# Reshaping an antibody against an acylphosphatase

The target is an acylphosphatase from Planctomycetota, possibly a single domain of the protein. The binding site spans two helices and their neighboring loops and strands, and the binder is an antibody Fv. Every structure and outcome here comes from computational prediction, not from lab measurement.

Target sequence: MGESVFHPFATRQAQPYAGSDMERRQVTFQGSVQGVGFRATARTIARGHPVTGWVRNQPDRSVLLEVQGEKSAVDAYLADLRTEMGRLVRAEHAIPSRIDPDEAGFEIRY

Starting antibody: VH: QVQLQQSGPELVRPGASVKMSCKASGYTFTSYYMHWVKQRPGQALEWIGMINPYNGEETLNQKFRGKATLNVDKSSNTAYMQLSSLTSEDSAVYYCARLYILSDYWGQGTTLTVSS VL: DIQMTQSPASLSASVGETVTITCRASENKDIIVTWYQQKQGKSPQLLVYNTDNLEEGVPSRFSGSGSGTQFSLKINSLQPEDFGGYFCQHSFGLTTTFGGGTKLEVK

In silico complex, binder last:
Amino acid sequence: MGESVFHPFATRQAQPYAGSDMERRQVTFQGSVQGVGFRATARTIARGHPVTGWVRNQPDRSVLLEVQGEKSAVDAYLADLRTEMGRLVRAEHAIPSRIDPDEAGFEIRY
Amino acid sequence: QVQLQQSGPELVRPGASVKMSCKASGYTFTSYYMHWVKQRPGQALEWIGMINPYNGEETLNQKFRGKATLNVDKSSNTAYMQLSSLTSEDSAVYYCARLYILSDYWGQGTTLTVSS
Amino acid sequence: DIQMTQSPASLSASVGETVTITCRASENKDIIVTWYQQKQGKSPQLLVYNTDNLEEGVPSRFSGSGSGTQFSLKINSLQPEDFGGYFCQHSFGLTTTFGGGTKLEVK
């Protein structure tokens, strides 16, 4: 698989950010994780890593996050998030999720 | 422990090109964007762009399209920026930076002087 | 393109005074602002991230605030080491923009 060509404007239809090395994880965080800046922190950290995805509060007071990118970038992203917010997390559960090759950026969902 | 070591000062003539480097250590180079920033004397910081060091994809500020080109060498953990068609307006300090807002790391800067 | 207008460009103040520096965005697009201090000849140093979170080791006399299009850095009870340059930064999507800067000088 070749490298993707990335336009300077990050257009959503430009090139698939594709590769067999891309992965997506859906992660549920349980604990004292709502109302503490978790979503804002997750978005801020994502701007330093070559990852895309989103984060939202859930009605059951958990936080749901999806993140995709190359494995090492996703691992580094989640490690940084745990460093900043891990003391508030009682449980973390991750499952694979489907790649969105047109996703750009990382956003907070409501 | 994270360090970004930039190449030394450059004195070049108008119309030439220059390539400067930023060697990263203390972290997994391919896991973070590398950013480049320009600052003319007494002026504001100006974002040039960033590069994904894993796949080499660059995102440039539109103002620097055709002026700046970003590259990486993963084997040496080094990012490069080339500036072309130099004019006196390109005389500035250029920083590489890992802009992970909770633990930003900046190189020491490379001074470029464009002079006849 | 989102423009950031930082004001004032230059500010004179005495030790012990309280000052406020502002950045205004041209559009309200979920802007997050980062504030930096830069001493002459040095790389920028992070003060406030995510609009209102103080970086570890930064004195509590610094504070950030704002939302929408208007953001502020406030410095209570200025100390001699606080004089220097201040810049805001915002990110939107994959792009980054810096404010024009504020030079804080001793009166």

Residues are numbered sequentially along each chain. Each design is built on and compared with the baseline, the best design so far.

## Heavy-chain Y54F

Should we expect Y54F to bind less well than the baseline? Yes, far weaker binding is predicted, so it is dropped.

In CDR-H2, Y54 hydrogen-bonds to target D21 and rests against target E70. With phenylalanine, no reliable bound arrangement emerges. Only the hydroxyl has been removed, which suggests that this acidic patch needs a hydrogen-bond donor.

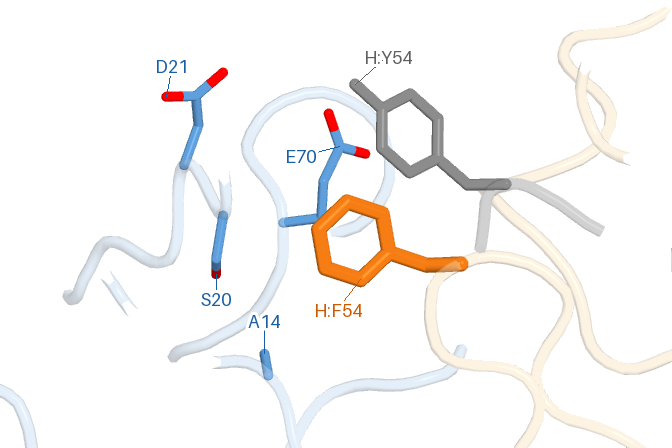
Heavy-chain Y54F near D21 and E70, with the old side chain gray, the new one orange and target residues blue. In every panel, a dashed line is a polar contact in that particular model; the description keeps to bonds found in a majority of the models.

## Heavy-chain N52W and Y100S

What is the net effect of N52W with Y100S? A large predicted loss in binding, so the baseline stays.

N52 in CDR-H2 lies against target P50, while Y100 in CDR-H3 grazes target I45 and G48. The model cannot place the new design with confidence. Tryptophan may crowd the proline, or serine may leave a gap, but the effects cannot be separated.

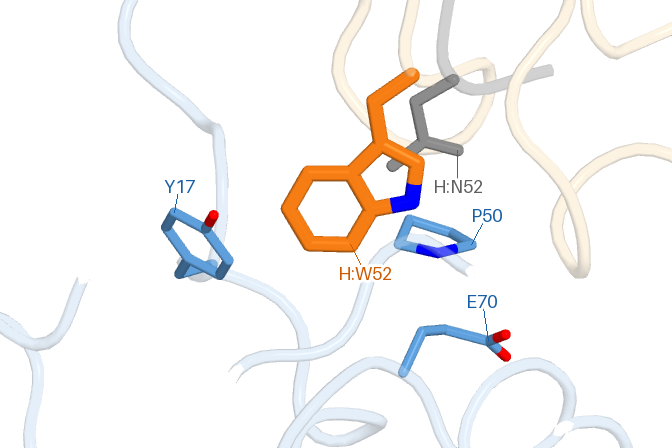
Heavy-chain N52W with target Y17, P50 and E70.

## Heavy-chain Y32F and light-chain Y49T

What affinity change is expected from this pair? A large decrease, and both are discarded.

Heavy-chain Y32 in CDR-H1 contacts target H49 and A76 and hydrogen-bonds to D80. Light-chain Y49, a framework residue, only brushes target E84. Afterward, the binding position is uncertain. Losing the hydroxyl that reaches D80 is a plausible cause, though either substitution could be responsible.

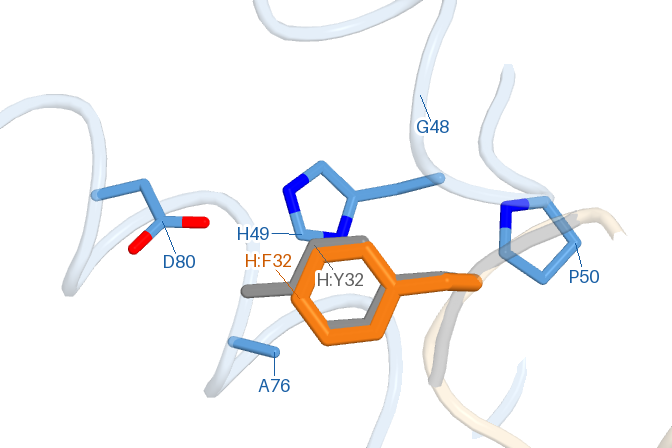
Heavy-chain Y32F with target H49, A76 and D80.

## Light-chain F92D

Is F92D a worse binder than the baseline? No, it is predicted to be better, and it becomes the baseline.

F92 in CDR-L3 has no lasting contact with the target, whereas aspartate just reaches target R47. A small acid may suit this arginine-bearing surface better than an unengaged ring, although so faint a contact explains little.

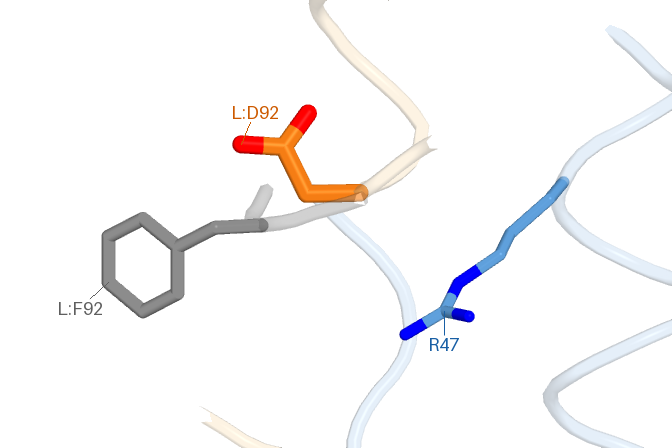
Light-chain F92D beside target R47.

## Heavy-chain S31A

Would you keep S31A or drop it? Keep it, because predicted binding improves.

S31 in CDR-H1 hydrogen-bonds to target S72, including its backbone. Alanine gives that up and retains the bond from its own backbone to target H49. These contacts do not explain the gain, but the serine hydroxyl appears dispensable.

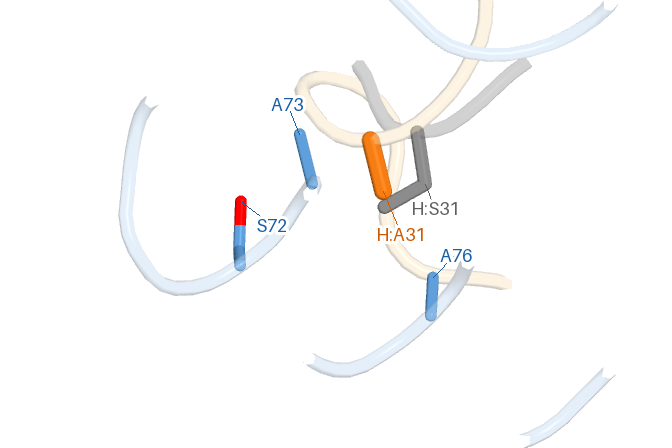
Heavy-chain S31A with target S72, A73 and A76.

## Heavy-chain Y100Q and L102R

Would we anticipate weaker binding from Y100Q with L102R? No, stronger binding is predicted, and both carry forward.

In CDR-H3, Y100 only skims target I45 and G48, while glutamine makes a backbone hydrogen bond with R47 and also bonds to D80. L102 leans on target I45 and E84, while arginine forms a salt bridge with E84.

The antibody also shifts. Heavy-chain H35 bonds to the backbone of target R47, L99 settles against R47, and Y33 against G48. In exchange, heavy-chain T30 releases target S72, and Y32 leaves A76 and D80. Polar partners for the helix's acids probably help, but neither substitution can be credited alone.

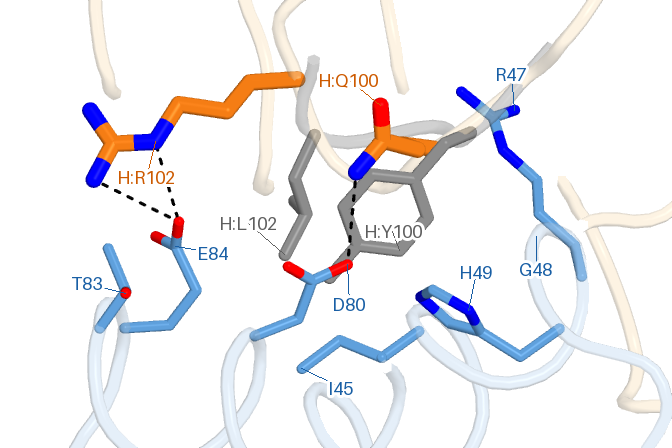
Heavy-chain Y100Q and L102R with target I45, R47, D80 and E84.

## Light-chain L94R

What does L94R do to binding overall? Essentially nothing, by prediction, so leucine stays.

L94 in CDR-L3 sits against target G105, and arginine lightly touches A104 and G105. It finds no salt bridge, and this spot seems to tolerate either side chain.

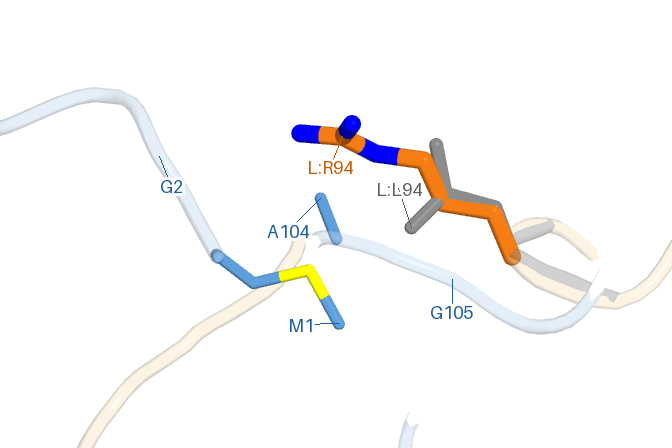
Light-chain L94R near target A104 and G105, with the old binder overlaid on the new pose.

## Light-chain K29I and I32S

How is affinity expected to change with K29I and I32S? It falls, so neither is kept.

In CDR-L1, K29 makes a backbone hydrogen bond with target R43, which isoleucine loses. I32 nestles against target A40, while serine hydrogen-bonds to the A40 backbone and to T44. Neighboring light-chain D30 also loses its hold on target R43, I108 and Y110. The new bonds apparently cannot make up for a disturbed loop, whichever substitution disturbs it.

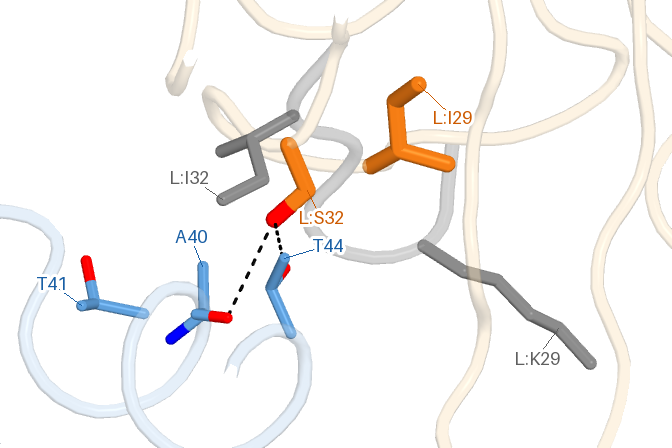
Light-chain I32S and K29I with target A40, T41 and T44.

## Light-chain T96S

Does T96S bind worse than the baseline? No, the predictions are comparable, and the baseline stands.

T96 in CDR-L3 makes no consistent target contact. Serine grazes target R47, and heavy-chain Y54 gains packing against target D21. Threonine's extra methyl group seems to matter little.

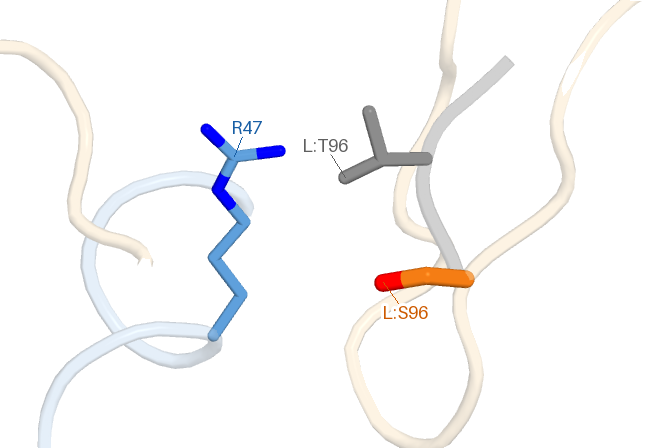
Light-chain T96S beside target R47.

## Light-chain S91A

Is S91A one to keep or to drop? Drop it, as predicted binding suffers.

Serine and alanine both lie against target R47 from this CDR-L3 position, but with alanine, light-chain Y36 loses its hydrogen bond to that arginine. The serine hydroxyl may help organize the polar surroundings of R47.

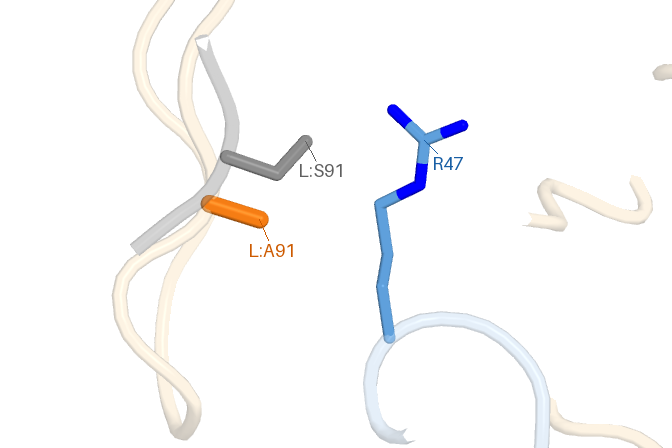
Light-chain S91A beside target R47.

## Heavy-chain Y33E

Should Y33E be expected to weaken binding? Yes, the predicted loss is large, and tyrosine stays.

At this CDR-H1 position, both residues make a backbone-to-backbone hydrogen bond with target G48 and contact G48, H49 and P50. Elsewhere, heavy-chain H35 gains packing against target R47, but heavy-chain D104 loses its salt bridge to R47 and light-chain Y36 its hydrogen bond. A flexible acid is probably a poor replacement for a broad ring on this glycine- and proline-containing loop.

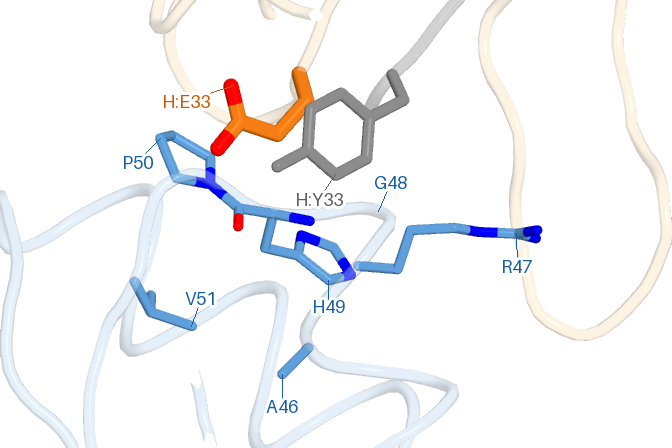
Heavy-chain Y33E with target R47, G48, H49 and P50.

## Light-chain D92Y

What is the net result of D92Y? A predicted loss in binding, so aspartate remains.

In the current baseline, D92 brushes target R43 and F106, while tyrosine holds no contact. The antibody shifts, restoring the earlier contacts of heavy-chain T30 and Y32 with target S72, A76 and D80. Heavy-chain H35, L99 and Q100 let go of target R47. Like phenylalanine, tyrosine suggests that a ring is unhelpful here.

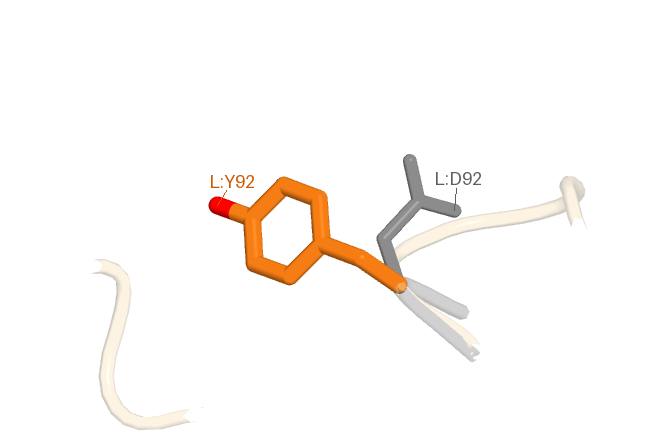
Light-chain D92Y with the old binder overlaid on the new pose and no target residue near enough to draw.

## Light-chain E55G and S91D

What affinity change is expected from E55G with S91D? None to speak of, so the baseline is unchanged.

Neither glutamate nor glycine at position 55 in CDR-L2 engages the target. D91 lies against target R47 as serine does, without a salt bridge. Given the alanine result, position 91 may prefer a small polar residue, though E55G could mask an effect.

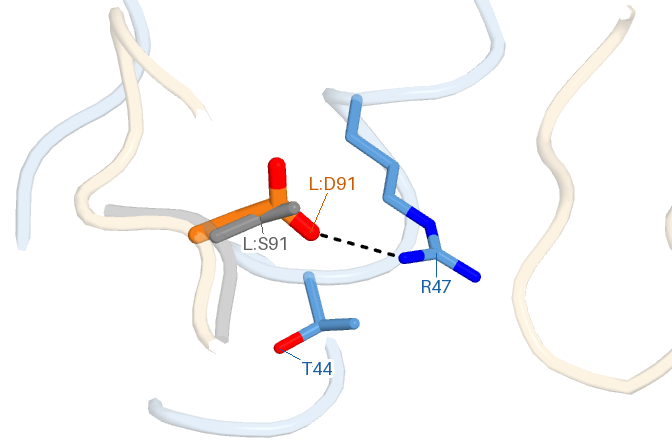
Light-chain S91D with target T44 and R47.

## Light-chain D92E

Is D92E worse at binding than the baseline? Yes, it is predicted to be worse, and is set aside.

Glutamate trades aspartate's light contact with target R43 and F106 for a glancing one with R47. The antibody shifts as it does with tyrosine: heavy-chain T30 and Y32 regain their contacts, while H35, L99 and Q100 release target R47. Since the charge is unchanged, side-chain length appears to matter.

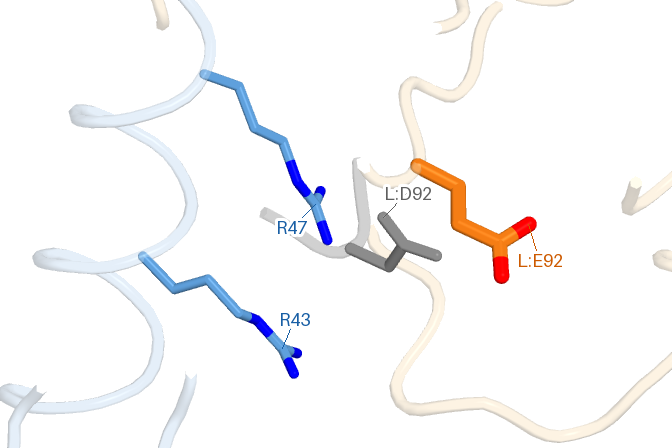
Light-chain D92E with target R43 and R47.

## Light-chain Y49M

Would you keep Y49M? It could go either way, since predicted binding holds level, and the baseline is retained.

Methionine gives up this framework tyrosine's faint contact with target E84. The ring apparently adds little in this baseline.

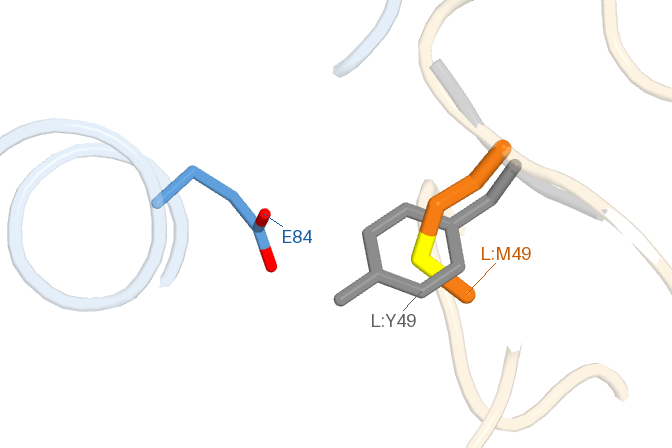
Light-chain Y49M near target E84.

## What this target wants

The best design combines heavy-chain S31A, Y100Q and L102R with light-chain F92D. It has a confidently modelled interface and is predicted to bind far better than the start.

Its sequence: VH: QVQLQQSGPELVRPGASVKMSCKASGYTFTAYYMHWVKQRPGQALEWIGMINPYNGEETLNQKFRGKATLNVDKSSNTAYMQLSSLTSEDSAVYYCARLQIRSDYWGQGTTLTVSS VL: DIQMTQSPASLSASVGETVTITCRASENKDIIVTWYQQKQGKSPQLLVYNTDNLEEGVPSRFSGSGSGTQFSLKINSLQPEDFGGYFCQHSDGLTTTFGGGTKLEVK

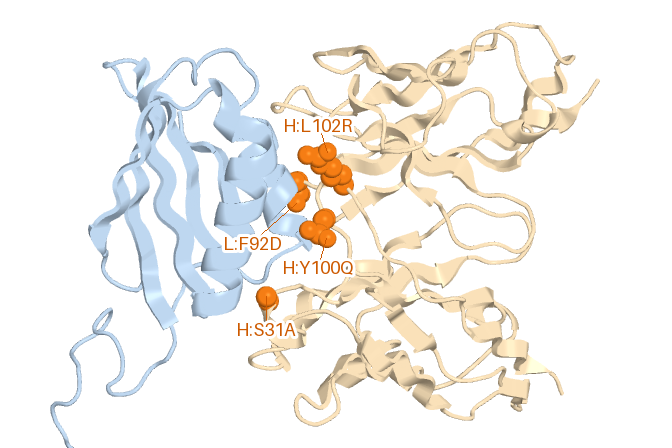
The final complex, with the target pale blue, the binder pale orange and side chains that differ from the start as orange spheres.

The predictions favor surrounding target R47. Heavy-chain D104 supplies a salt bridge, heavy-chain H35 and Q100 and light-chain Y36 and Q89 supply hydrogen bonds, and heavy-chain L99 and light-chain S91 lie against it.

On the heavy chain, they favor an aromatic ring at 33 for the target's G48–P50 loop, a tyrosine hydroxyl at 54 for target D21, and alanine over serine at 31. Glutamine at 100 and arginine at 102, supported only as a pair, meet target D80 and E84.

On the light chain, they favor a small polar residue at 91, a short acid at 92, and the original CDR-L1 against target A40, R43, I108 and Y110. Positions 49, 94 and 96 tolerate the individual substitutions tried.

The changes to avoid are a ring or longer acid at light-chain 92, alanine at light-chain 91, an acid at heavy-chain 33, and removal of the heavy-chain Y54 hydroxyl. More broadly, designs that loosen the hold on target R47 tend to have weaker predicted binding, even when they gain contacts elsewhere.